# Tuning an antibody Fv against a MafI family immunity protein

The binder covers a largely helical surface of an Actinomycetes MafI family immunity protein, where many acidic side chains lie among hydrophobic residues and short loops.

Target sequence: MDFRQAQADILALLDESPITSSDVRSDVRELVQVGEIGLAFDTICSWLFEDSLAISRSFYERLRVLANDLEEPAAVERLDELVVD

Starting Fv: VH: EVQLLESGGGLVQPGGSLRLSCAASGFTYSWSAMSWVRQAPGKGLEWVSSIINDNSYTYYADSVKGRFTISRDNSKNTLYLQMNSLRAEDTAVYYCARPDATYGRGLDLGVVWGQGTTVTVSS VL: QAVLTQPASLSASPGASASLTCTLRSGFNVGDYSIYWYQQKPGSPPQYLLRYLSDSRKQQGSGVPSRFSGSKDASANAGILLISGLQSEDEADYYCMIFHDVIQVFGGGTKLTVL

Co-folded model of the target and the binder:
């Protein structure tokens, strides 16, 4: 996965996520812009888990794919528990 | 905990070479852009070089272009700065820097700098 | 011309406030950048103080007293570090920085003298 595609993928993931906090969304965008791709992804995942935000199966599978590509498998640990039909 | 530890500084003659290393830990290094920043004695902070998550895009200050090469080995969580054709004005403390390392909840963060490694270019 | 310009020195009395400016060159709009601030005392590496994009998008560094705060003056195209209730230990060099993509751009620094 190339760097610019990873930036775009994280931003798309954020935009489609149930995260509504303007502070969190702004922090993630800034992290992506300055090249902290791994931390941006971890921030999305941590916020989903700590707030128990419901996600679709397809969104969870996107998280899993990105977690693998970014070498962040621990970030999605237990996020399957957030999946709703 | 995020840690950056620079090494490889020393005394070198003008025209000589040094390679600086920065050992990184406490974060997913392979998906974090990295930088070198330096400070000459009695002077301000100067950005030297940046690299994205791999070796495909590198950026240099005009003062070091063609002489310095930034690189990384993600299998070793290590950042490098190869410094060739050194000049007296390259004398400085060199810092390895991670960009803004702000996390989500429960993390104490600031922009992370190492302790620095000193390069002295002198006859 | 430097991208970020800071005054070389500033003096203020204990207990007063100091307002340190970081002016962006024409072609850079201060509204588009988080302004990062660092404090450096003699013999020590720089320490992160805070970043400021807007009142709703800012971060205080860990352990940094609330008397340090950021703001912007859009008409001057400048970031501002405000230090209120000045103490003698606030005497230091202060640097601003922005990210332009993955490139870190530093100001020249301001030496703050207290008293």

Binder residues are marked HC (heavy chain) or LC (light chain), and numbering runs sequentially along each chain rather than following an antibody scheme. All structures and binding outcomes here come from computation, and none has been measured.

## Trial 1

HC W31→L / P99→N / T102→W greatly reduces predicted binding, so the starting design remains the incumbent. HC W31 originally rests against target M1, A6, I37 and L70, a patch that leucine may be too small to cover. The variant cannot be placed reliably, however, and no single swap can be blamed.

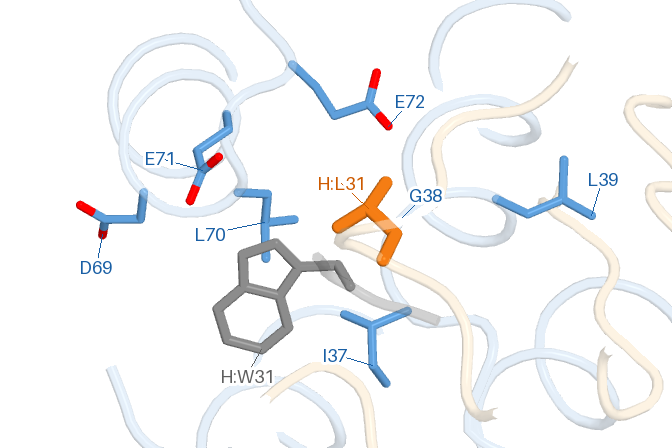
HC W31→L overlaid on the earlier pose near target I37 and L70, with the old side chain gray, the new orange and target residues blue. Only one of the repeated predictions is pictured each time, with dashes for its possible hydrogen bonds; the description keeps to bonds found in a majority of the models.

## Trial 2

HC P99→A improves predicted binding and is kept. Alanine retains proline's contact with target E36 but gives up V34. Elsewhere, hydrogen bonds to target E36 and E72 disappear, while HC Y29 settles against target G38 and L39 and bonds to D42. Removing the rigid ring may let neighboring loops reseat.

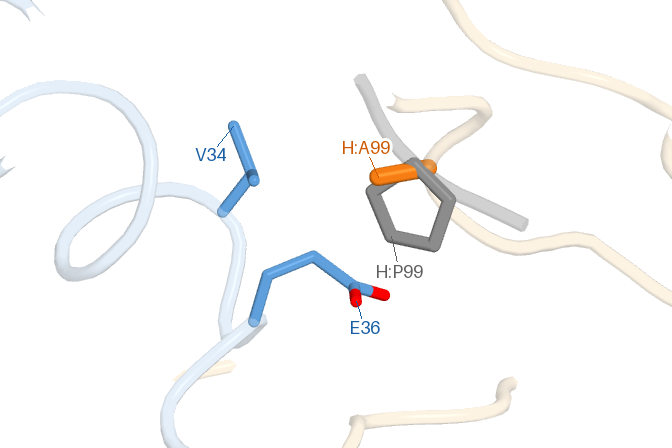
HC P99→A beside target V34 and E36.

## Trial 3

With HC I52→F / N53→G / Y103→F, the Fv is expected to be a much weaker binder. HC F52 extends beyond target F3 to V34 and G35, and HC F103 reaches target W47. But the pose shifts and HC Y29 loses its new contacts, which may outweigh the added packing.

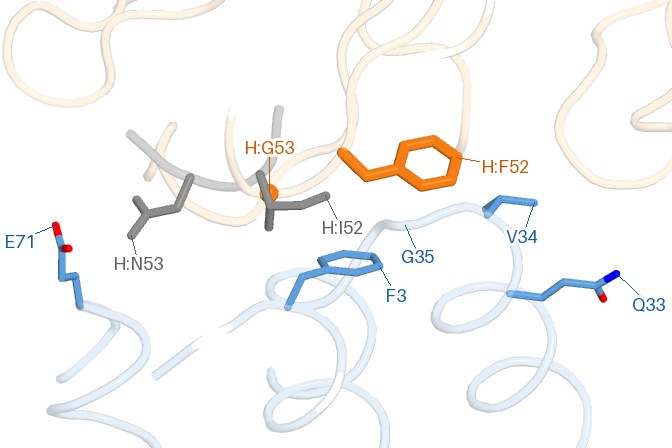
HC I52→F / N53→G near target F3, V34 and G35.

## Trial 4

HC S30→N / A99→M / Y103→R improves predicted binding, and all three swaps carry forward. The first two preserve contacts with target E71 and E36. Where HC Y103 had no stable partner, arginine forms a salt bridge with target D42 and a hydrogen bond to S46. Charge pairing is a plausible cause, though it is not isolated.

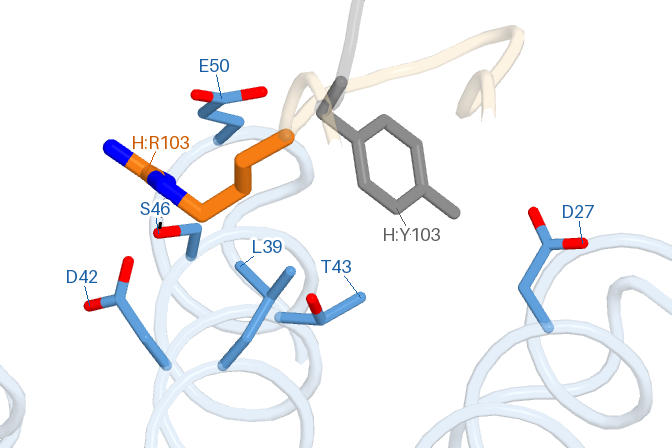
HC Y103→R with target D42 and S46.

## Trial 5

Predicted binding falls sharply with HC N30→S / A33→Q / D100→P. No dependable pose emerges, so the new contacts are unknown. HC D100 has no lasting target contact in the incumbent, but proline there could distort CDR-H3 by restricting its backbone.

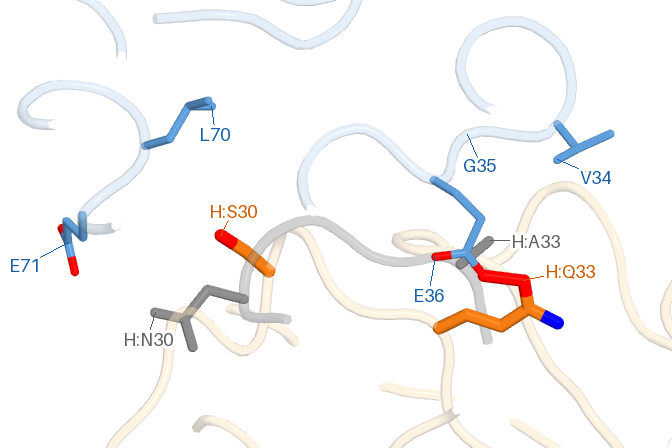
HC N30→S / A33→Q near target V34, E36 and E71.

## Trial 6

HC S32→P / L107→Y with LC S34→P greatly reduces predicted binding. HC Y107 keeps leucine's packing on target D27 and L31 and adds a hydrogen bond to D27. However, LC P34 cannot donate serine's hydrogen bond to target E30, and HC Y29 releases target D42 and E72. Either proline might also strain its loop.

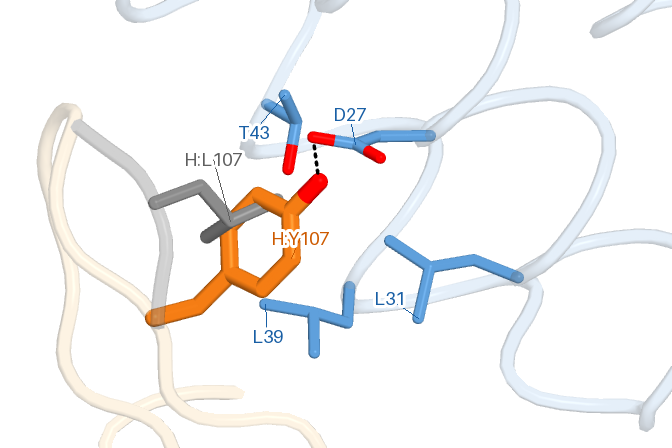
HC L107→Y near target D27 and L31, with the old binder overlaid on the new pose.

## Trial 7

HC N30→S / A33→Q / N53→G leaves predicted binding essentially unchanged, and the incumbent stays. HC Q33 adds a hydrogen bond to the backbone of target V34, HC S30 still bonds to target E71, and HC W31 loses target A6. Two swaps from trial 5 are tolerated here, implicating HC D100→P in that loss.

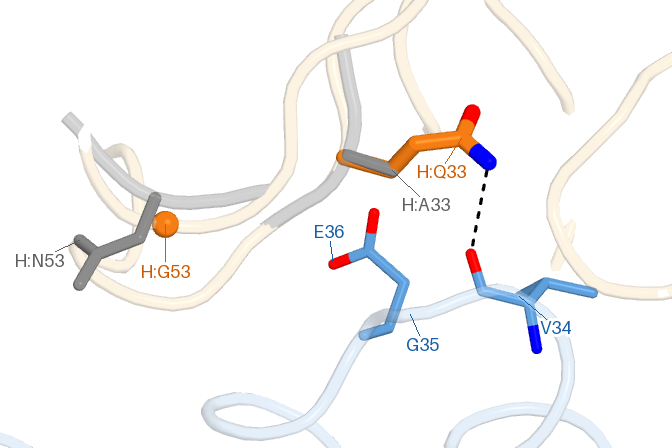
HC A33→Q / N53→G with target V34, G35 and E36.

## Trial 8

HC A33→Q with LC L53→I / H100→D is expected to give a stronger binder, which becomes the incumbent. Glutamine again reaches the backbone of target V34, while LC I53 only grazes target E30 and LC D100 has no steady partner. LC S56 gains a hydrogen bond to target D23, and LC R57 one to target S26, although LC R51 loses its salt bridge to target E30. Since trial 7 included glutamine without benefit, the LC swaps may help indirectly.

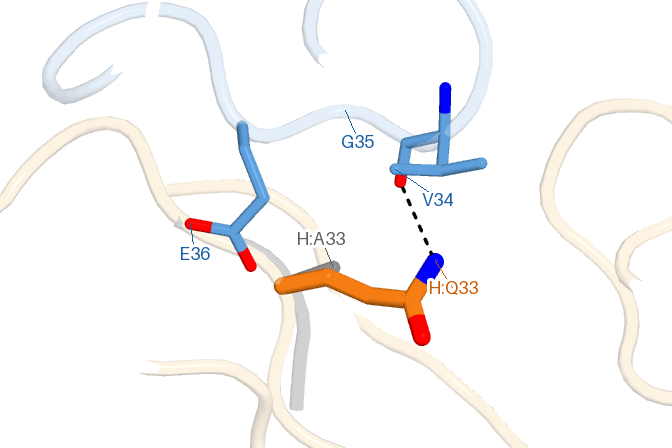
HC A33→Q beside target V34, G35 and E36.

## Trial 9

HC I52→T with LC R51→N / D101→W reduces predicted binding severely and yields no reliable pose. In the incumbent, HC I52 lies against target F3 and G35, and LC D101 pairs with target R4. Losing hydrophobic surface and a salt bridge together may be too costly.

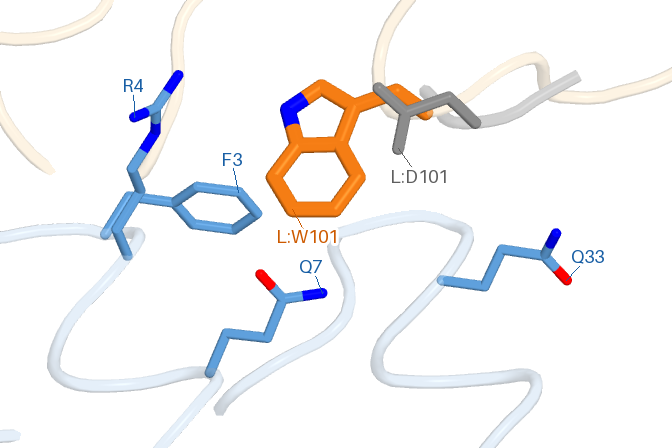
LC D101→W near target F3, R4 and Q7.

## Trial 10

HC Q33→Y / Y59→D with LC D101→S is expected to bind far more weakly, and its placement is uncertain. The charged partner of target R4 is again removed, and tyrosine may be too bulky where glutamine meets the target backbone.

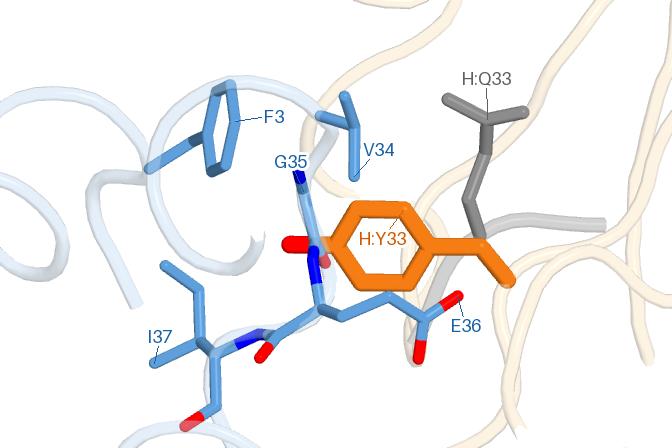
HC Q33→Y overlaid on the earlier pose near target V34, G35 and E36.

## Trial 11

After HC M99→N, predicted binding is about the same, so methionine stays. Asparagine still packs against target E36 and adds a hydrogen bond to it, while HC R105 pairs with target E50. The cost of stripping water from polar groups may offset these gains.

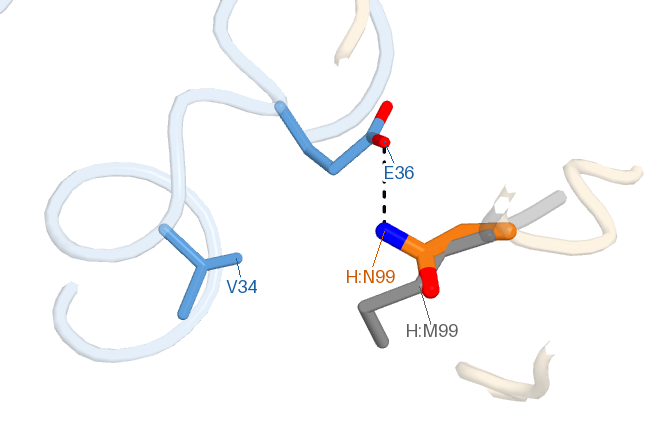
HC M99→N beside target V34 and E36.

## Trial 12

HC W31→H alone greatly reduces predicted binding. Tryptophan covers target M1, F3, A6, I37 and L70, and its backbone bonds to those of I37 and G38. Histidine loses all of this and merely brushes target E36 and E71. The large indole ring appears to anchor the loop, a job the smaller, more polar ring seems unable to do.

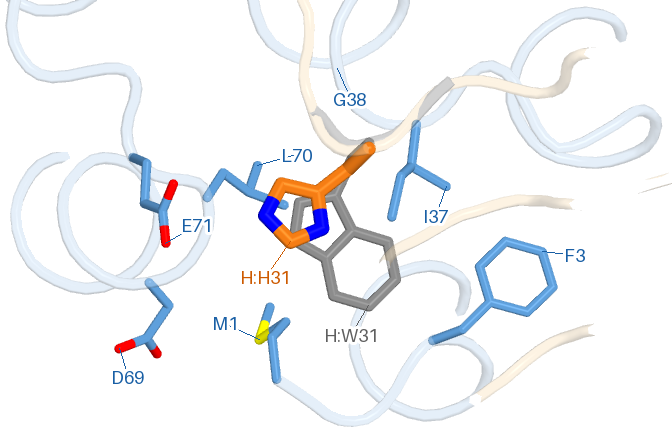
HC W31→H among target M1, F3, I37 and L70.

## Trial 13

HC N55→D / R103→Y / G106→T leaves predicted binding roughly unchanged and is not kept. HC Y103 trades the salt bridge with target D42 for packing against D27, T43 and W47, while the other new residues make no stable contact. Aromatic packing may compensate for the lost charge pair.

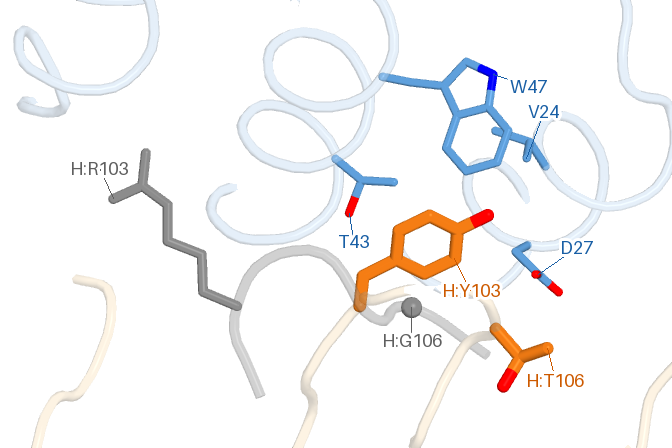
HC R103→Y / G106→T near target D27, T43 and W47, with the old binder overlaid on the new pose.

## Trial 14

Predicted binding is reduced by HC S32→E / Q33→N / G104→D. HC N33 preserves glutamine's hydrogen bonds, but HC E32 brings a negative charge close to target E36. HC D104 loses glycine's faint contacts with target D42, S46 and E50. Repulsion from this acidic surface is a likely explanation.

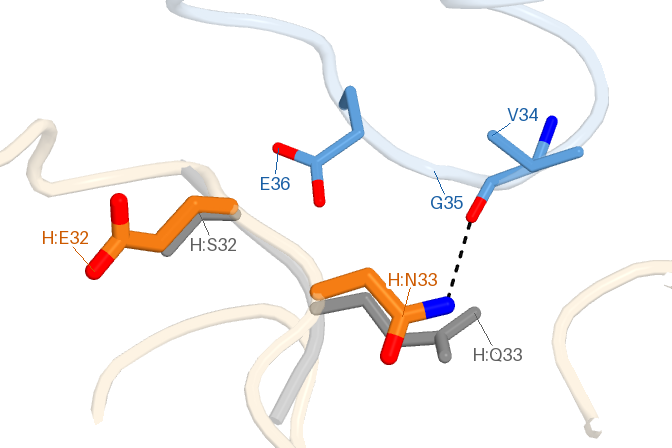
HC S32→E / Q33→N beside target V34, G35 and E36.

## Trial 15

HC W31→M with LC S34→H / S56→N gives a much weaker predicted binder. Methionine keeps the backbone hydrogen bonds but covers only I37 of the target's hydrophobic patch. LC N56 loses the bond to target D23, and LC H34 bonds to target S26 instead of E30. The result fits an anchoring role for tryptophan, although the LC swaps may contribute.

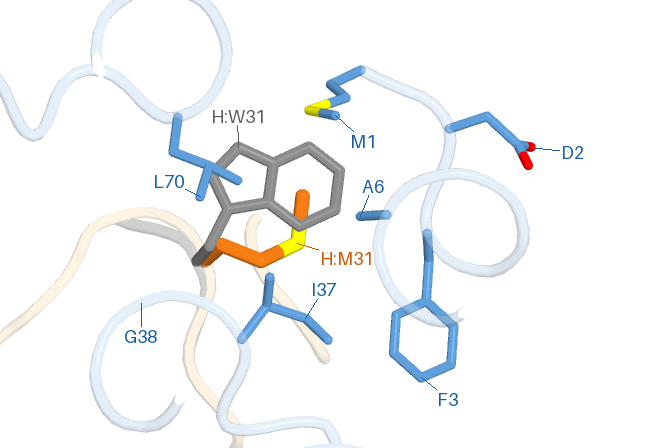
HC W31→M among target M1, F3, A6, I37 and L70.

## Trial 16

HC R103→T / L107→D with LC S34→I sharply reduces predicted binding. In order, the swaps remove the salt bridge to target D42, packing against D27 and a hydrogen bond to E30. The new aspartate may also be repelled by target D27.

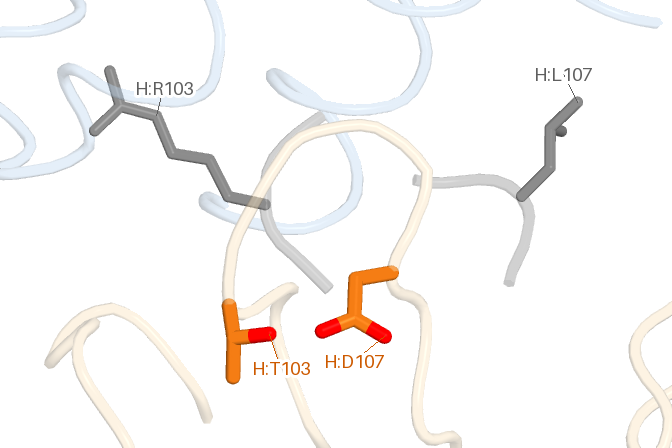
HC R103→T / L107→D with the old binder overlaid on the new pose and no target residue close enough to draw.

## The resulting design

The best design comes from trial 8 and is expected to be a much stronger binder than the start. It carries HC S30→N / A33→Q / P99→M / Y103→R and LC L53→I / H100→D.

Final Fv: VH: EVQLLESGGGLVQPGGSLRLSCAASGFTYNWSQMSWVRQAPGKGLEWVSSIINDNSYTYYADSVKGRFTISRDNSKNTLYLQMNSLRAEDTAVYYCARMDATRGRGLDLGVVWGQGTTVTVSS VL: QAVLTQPASLSASPGASASLTCTLRSGFNVGDYSIYWYQQKPGSPPQYLLRYISDSRKQQGSGVPSRFSGSKDASANAGILLISGLQSEDEADYYCMIFDDVIQVFGGGTKLTVL

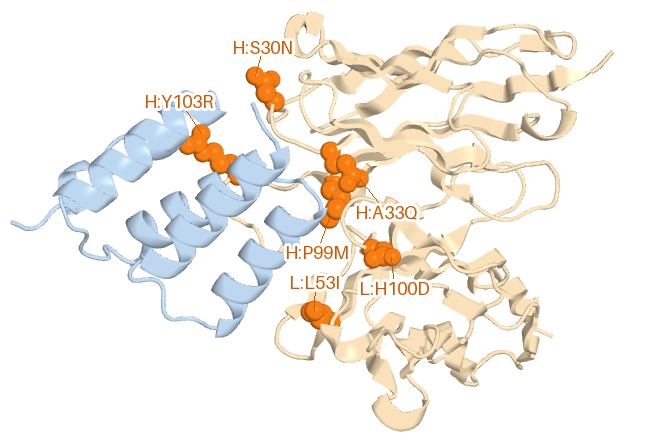
The final complex, with the target pale blue, the binder pale orange and changed side chains as orange spheres.

## What this target wants

The predictions most clearly favor tryptophan at HC 31, covering the hydrophobic patch while its backbone pairs with target I37 and G38. At HC 99, alanine is preferred to proline, and methionine and asparagine perform alike.

Evidence from combined swaps is less direct. It favors aliphatic packing at HC 52 and 107, and either arginine or tyrosine at HC 103, while glutamine fits at HC 33. It also supports keeping hydrogen bond donors and positive charges opposite the target's acids (HC Y29 and LC S34, S56 and R57), and LC D101 opposite target R4.

The predictions disfavor shrinking HC W31, adding carboxylates beside the target's acidic residues and introducing prolines into the contact loops.